Designing a minibinder against a PqqD family protein

A phenylalanine on a strand of the target, a PqqD family protein from Streptosporangiales, lies where both helices of a 63-residue minibinder meet it. Around it are tyrosines, aliphatic side chains, arginines and aspartates.

The target sequence is: MDLQHFPIREKEVRAYRVDGKTILFRYLDRYQTNEVGGFIVARCDARHTVDDIVLSLMERYEIDRERALGAVTGFLRDMRAKGFLRLTDKNEA

The starting binder is: MSEEEEELIKRAIRLHDEIVDLVKKIKERGYGEFPREEIAYLESLQDELEEVFDKLEEIEEEQ

Here is the predicted structure of the unmutated complex.
């Protein structure tokens, strides 16, 4: 996974926060993630690199880079495989 | 988060569940059938869900 790429939600995906959880809706799929996953999804906006998200997670949860990197990249791979997000090589701000 | 926002999300979940179930039932009928009444109902559920999403987006833009 290229740490300088920008995660972005797929355009048909809607995400809403409920009680510290985030629910992702896609046409025939729905997924609920925990607080950490919601934190990551909120930054899948084509303005943060994967590495930016890793650094943010390290600061927010006071964990080392190895643990943050594993959590972020594992989550992004899973969500990409499910069709909820993609990675782009461009800042789309 | 407001009670209105929470209620809309719960409604979106229920509508989405019904849409997924209905699409599954339509697919299980096999090819050669055209269940016009069920398609119309599916379309009405999709329209309803879109309206709920529009309302949620309006609320979040105001925050």
């Amino acid at each position: 996974m290229d740490l300088q790429h920008f995660p972005i939600r797929e355009k048909e995906v809607r995400a809403y926060r409920v009680d510290g959880k985030t629910i992702l809706f896609r046409y025939l799929d729905r997924y609920q993630t925990n607080e950490v996953g919601g934190f990551i999804v909120a930054r899948c906006d084509a303005r943060h690199t994967v590495d930016d998200i890793v650094l943010s997670l390290m600061e927010r949860y006071e964990i080392d880079r190895e643990r943050a990197l594993g959590a972020v990249t594992g989550f992004l791979r899973d969500m990409r495989a499910k069709g909820f997000l993609r990675l782009t090589d461009k800042n789309e701000a | 988060m407001s009670e209105e926002e929470e209620e809309l999300i719960k409604r979106a979940i229920r509508l989405h569940d019904e849409i997924v179930d209905l699409v599954k039932k339509i697919k299980e009928r096999g090819y050669g059938e055209f269940p016009r009444e069920e398609i119309a109902y599916l379309e009405s559920l999709q329209d309803e869900l879109e309206e709920v999403f529009d309302k949620l987006e309006e609320i979040e833009e105001e925050q």

All structures and effects described here are computed, and none has been confirmed by experiment.

Binder helix 1 runs from target V18 and D19, across that phenylalanine, F25, to the loop bearing L28. Helix 2 faces target R14, Y16, F25 and Y27. Each variant is made from the best design so far, the incumbent, and compared with it. Substitutions always refer to the binder.

The first variant is V23→I/F53→Y. V23 touches target L28, while F53 rests against target R14, Y16 and F25. Predicted affinity falls sharply, and no reliable complex emerges. The added hydroxyl may be hard to bury, though either substitution could be responsible.

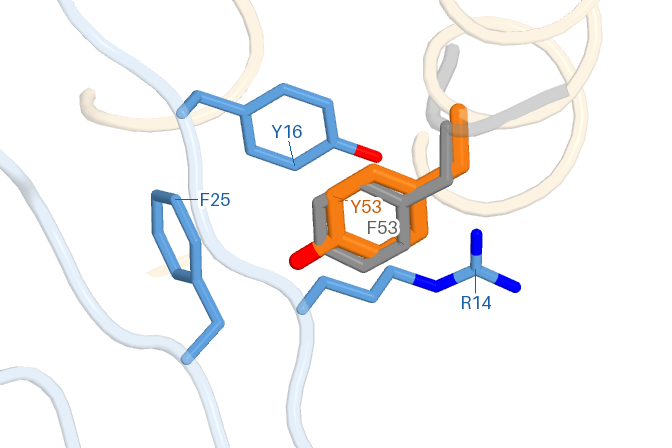
F53→Y beside target R14, Y16 and F25, with the old side chain gray, the new one orange and target residues blue. Each close-up shows one of several predicted models, with close polar atoms joined by dashes; a bond that most other predictions lack is treated as absent in the text.

In I9→V/H16→F, the isoleucine starts against target Y16 and V18. The histidine lies against target F25, D29 and R30, hydrogen-bonding to R30 and the backbone of R26, Y27 and D29. The pair is expected to hurt badly, leaving the binder's placement uncertain. Phenylalanine cannot make those hydrogen bonds, which is a plausible cause.

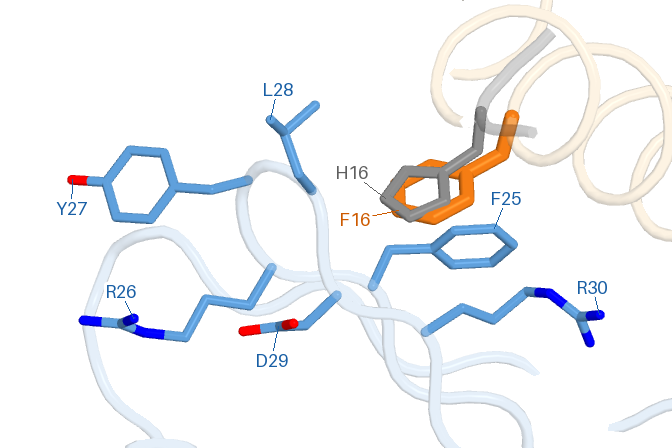
H16→F with target F25 through R30.

E50→W/F53→I replaces a glutamate salt-bridged to target R14 and the ring touching target R14, Y16 and F25. The predicted loss is large, with no dependable binding mode. Losing the charge pair, the flat ring or both could explain it.

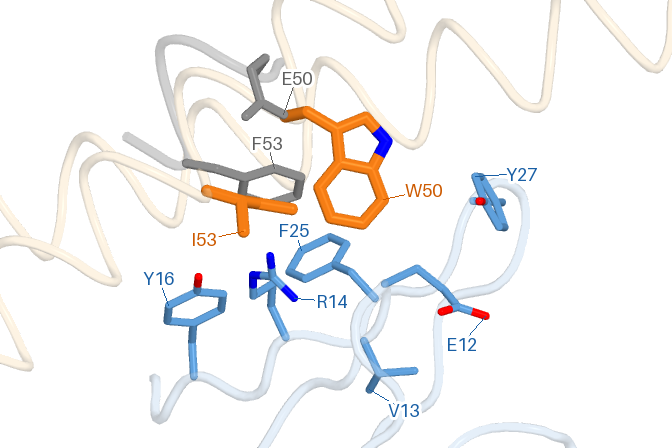
E50→W/F53→I near target R14, Y16, F25 and Y27.

I9→V alone shortens the side chain facing target Y16 and V18. It is predicted to be tolerated, without gain, and is not kept. Valine retains both partners; binder M1 gains contact with target R17, while binder I13 loses target I23. This points to H16→F as the damaging half of the earlier pair.

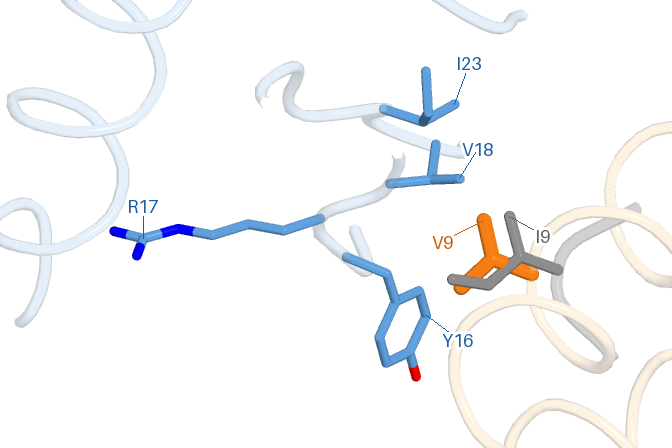
I9→V among target Y16, R17, V18 and I23.

D17→S/E57→D alters residues that form salt bridges with target R30 and R14, respectively. Predicted affinity rises, and this variant becomes the incumbent. S17 hydrogen-bonds to target R30, while D57 keeps the bridge and adds a hydrogen bond to target Y16. The shorter acid may sit better between its partners, but neither substitution is tested alone.

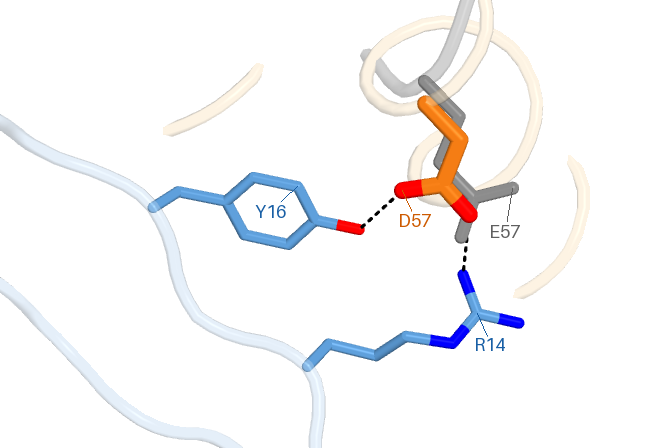
E57→D beside target R14 and Y16.

E6→D shortens an acid lying near target D19. Predicted affinity is essentially unchanged, and the incumbent stays. The like charges remain close, so any repulsion presumably persists.

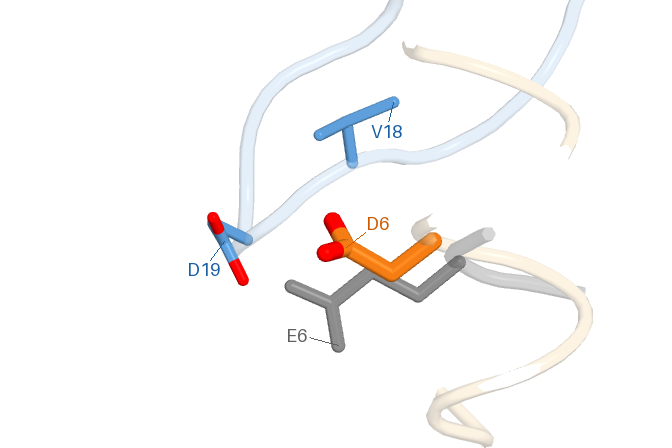
E6→D near target V18 and D19.

L56→K/D57→Q changes a leucine touching target Y16 and the aspartate that engages target R14 and Y16. It is predicted to destabilize the complex severely, and no trustworthy arrangement is found. Adding a positive charge and removing a negative one near an arginine is probably unfavorable, as is giving up the leucine's nonpolar surface.

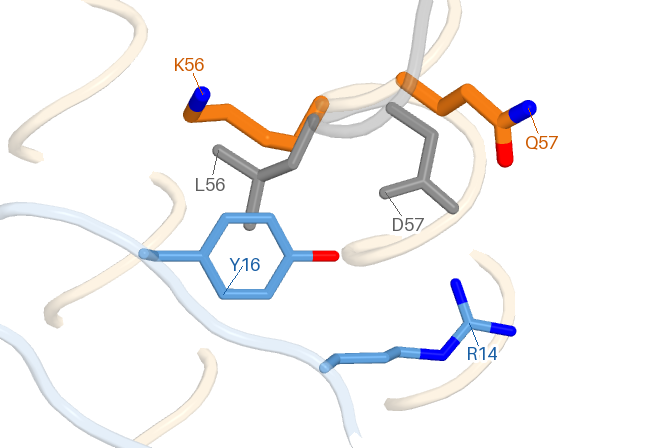
L56→K/D57→Q with target R14 and Y16.

In V20→W/Q46→V, the original valine touches target L28 and the glutamine hydrogen-bonds to target Y27. The result is a predicted loss. Neither new residue holds a lasting contact. Binder A12 and V23 lose target F25 and L28, respectively, binder H16 moves a backbone hydrogen bond from target Y27 to L28, and binder K10 meets target V18. Such scattered changes suggest that the binder shifts, perhaps to accommodate tryptophan.

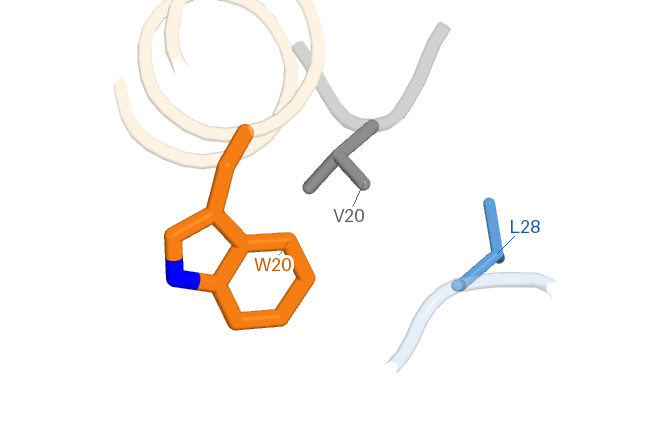
V20→W beside target L28.

I9→E puts an acid where isoleucine meets target Y16 and V18. This is predicted to be highly damaging, and the binder has no well-defined position. Since valine is tolerated here, the likely problem is burying a charge against nonpolar neighbors.

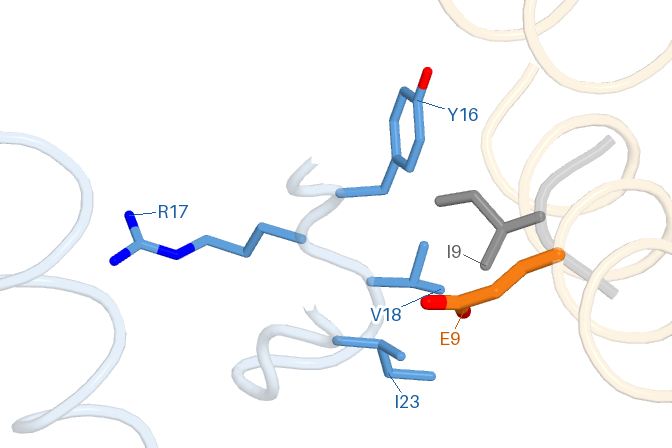
I9→E among target Y16, R17, V18 and I23.

A12→T enlarges a small residue lying against target F25. Predicted affinity falls. Threonine still touches the ring, and binder D54 gains a salt bridge to target R14, so the contacts do not explain the loss. A branched, polar group may fit this spot poorly.

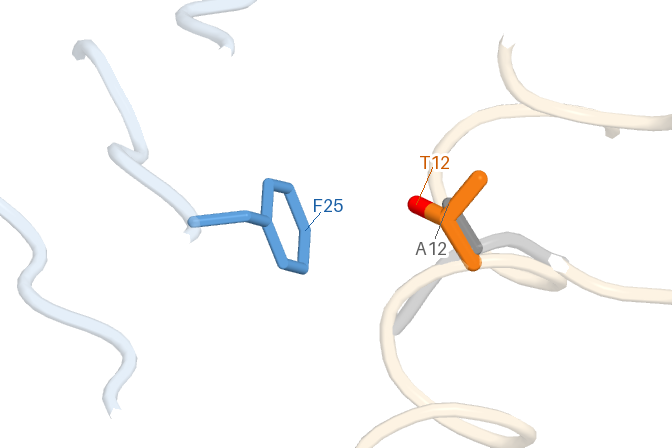
A12→T beside target F25.

V23→W/E60→W replaces residues touching target L28 and Y16, respectively. The pair is expected to hurt. Both contacts survive and W60 also reaches target R17, leaving the cause unclear. Touching more of the target does not guarantee a better fit.

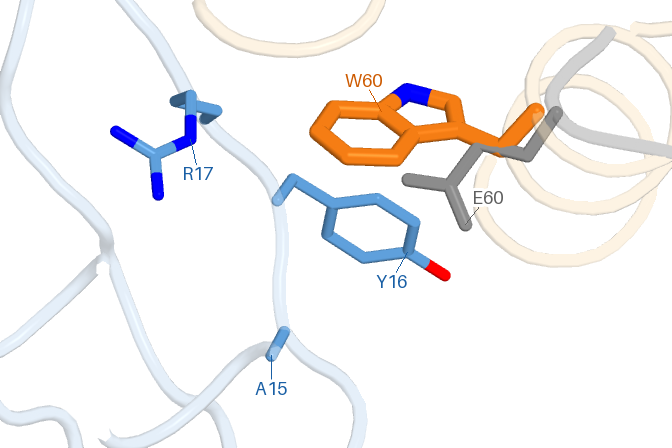
E60→W near target A15, Y16 and R17.

H16→Y exchanges the histidine that lies against target F25, D29 and R30 and hydrogen-bonds to R30 and the backbone of R26 and Y27. Predicted affinity drops steeply, with no credible docking. Tyrosine can form hydrogen bonds, but its distant hydroxyl probably cannot stand in for the nitrogens of histidine's compact ring.

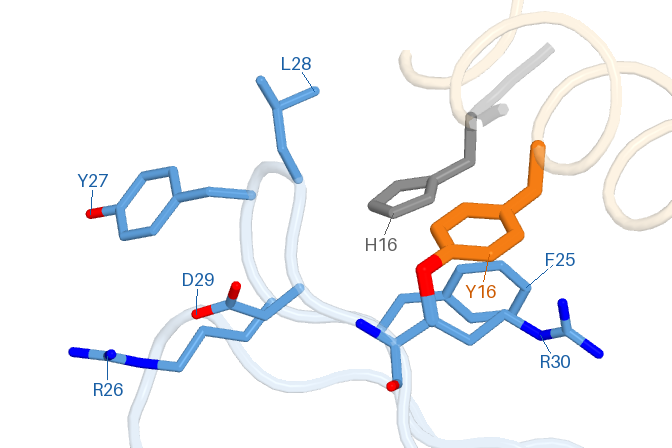
H16→Y with target F25 through R30.

V20→L lengthens a side chain in contact with target L28. It is predicted to destabilize the complex. Leucine keeps that partner, so the contacts offer no explanation, although limited room would fit both this result and the tryptophan variant.

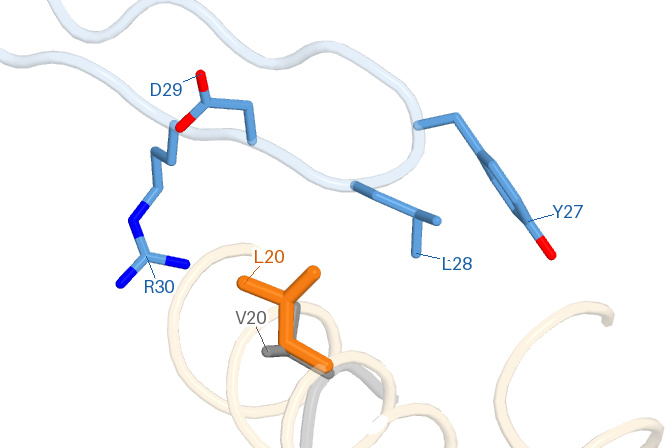
V20→L near target Y27, L28, D29 and R30.

F53→I, now alone, removes the ring resting on target R14, Y16 and F25. A large predicted loss follows, and the complex cannot be modelled reliably. Hydrophobicity is apparently insufficient: a flat aromatic face probably suits these rings and the arginine better than a branched chain does. This substitution could account for the loss with E50→W/F53→I, leaving the effect of E50→W unknown.

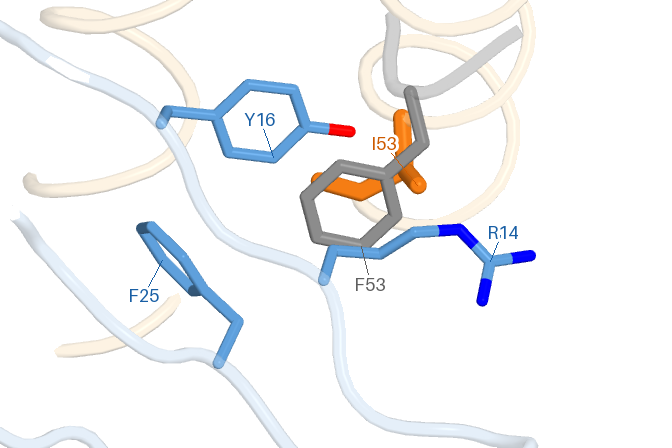
F53→I beside target R14, Y16 and F25.

E6→D/F53→T changes the acid near target D19 along with the same phenylalanine. It is expected to hurt greatly, and no convincing interface forms. Because E6→D alone is neutral, the likely cause is threonine, which is small and polar.

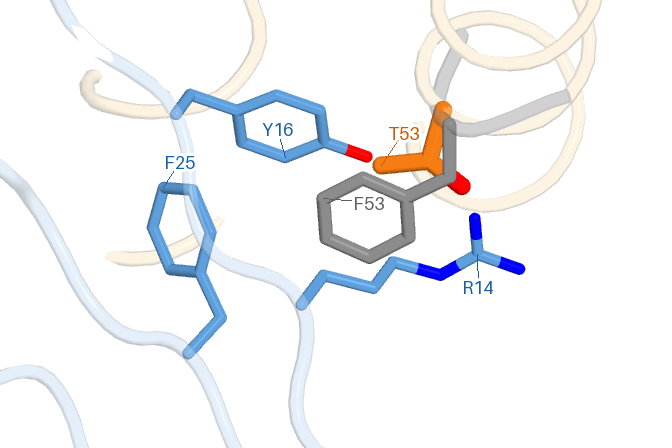
F53→T beside target R14, Y16 and F25.

E6→R/L56→I reverses the charge near target D19 and reshapes the residue touching target Y16. The pair is predicted to be advantageous and becomes the incumbent. R6 forms a salt bridge with target D19, I56 still touches target Y16, and binder D54 gains a bridge to target R14. Turning repulsion into attraction is a reasonable explanation, though the isoleucine may contribute too.

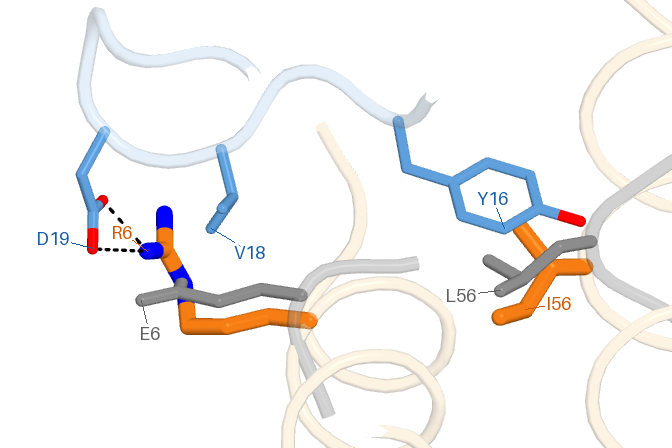
E6→R/L56→I with target Y16, V18 and D19.

V23→L/I56→L enlarges the valine on target L28 and restores leucine against target Y16. Predicted affinity falls a long way, so V23 and I56 stay. L23 touches target Y27 instead of L28, L56 keeps its partner, and the bridge from binder D54 to target R14 disappears. The longer residue at 23 may displace the helix, but its effect cannot be separated from the reversion.

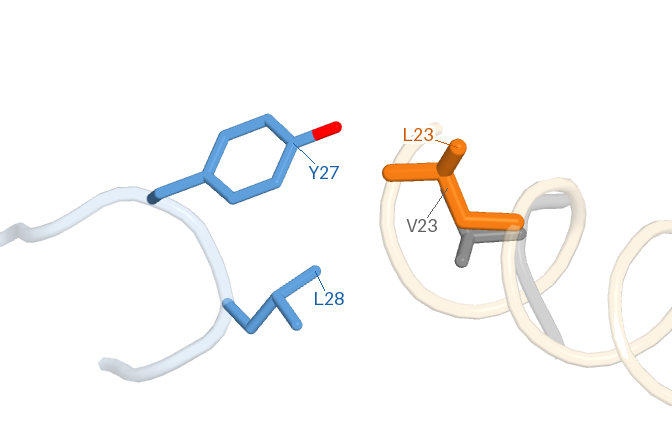
V23→L near target Y27 and L28.

K10→Y replaces a lysine that has no persistent target contact in the incumbent. It is predicted to stabilize the complex and is kept. Tyrosine lies against target V18 and D19 and hydrogen-bonds to D19, while binder H16 gains contact with target L28. A ring with a polar tip seems well suited to this boundary between nonpolar and acidic surface.

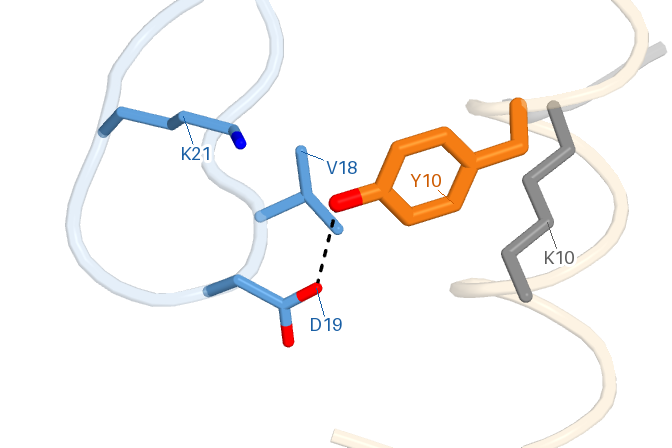
K10→Y near target V18, D19 and K21.

The best design overall carries E6→R/K10→Y/D17→S/L56→I/E57→D, with a large predicted gain over the start and a confidently modelled interface. Its sequence is: MSEEERELIYRAIRLHSEIVDLVKKIKERGYGEFPREEIAYLESLQDELEEVFDKIDEIEEEQ

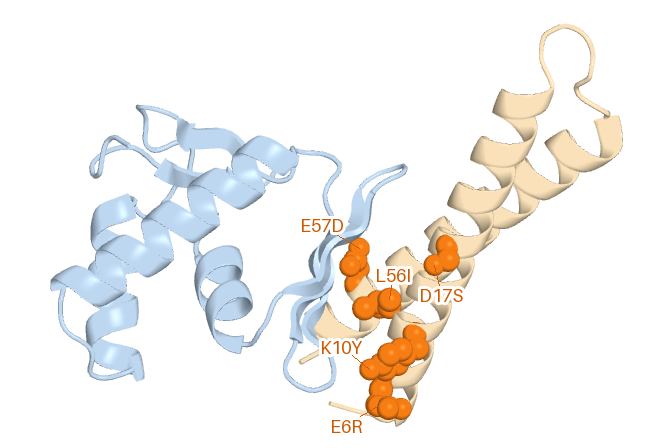
The final complex, with the target pale blue, the binder pale orange and side chains that differ from the start as orange spheres.

The predictions favor a binder built around histidine at 16, hydrogen-bonded to the target backbone near R26 to D29, and phenylalanine at 53, against target R14, Y16 and F25. Around these they favor compact nonpolar residues: isoleucine or valine at 9, alanine at 12, valines at 20 and 23 against target L28, and isoleucine at 56 against target Y16.

At the rim, they favor complementary polar groups: arginine at 6 and tyrosine at 10 toward target D19, serine at 17 toward target R30, and acids at 50, 54 and 57 toward target R14. Of these, only the tyrosine's benefit is isolated by a single substitution. They argue against replacing binder H16 or F53, placing an acid at 9, and enlarging 12 or 20. On the weaker evidence of paired substitutions, they also disfavor extra bulk at 23 and a more positive surface facing target R14.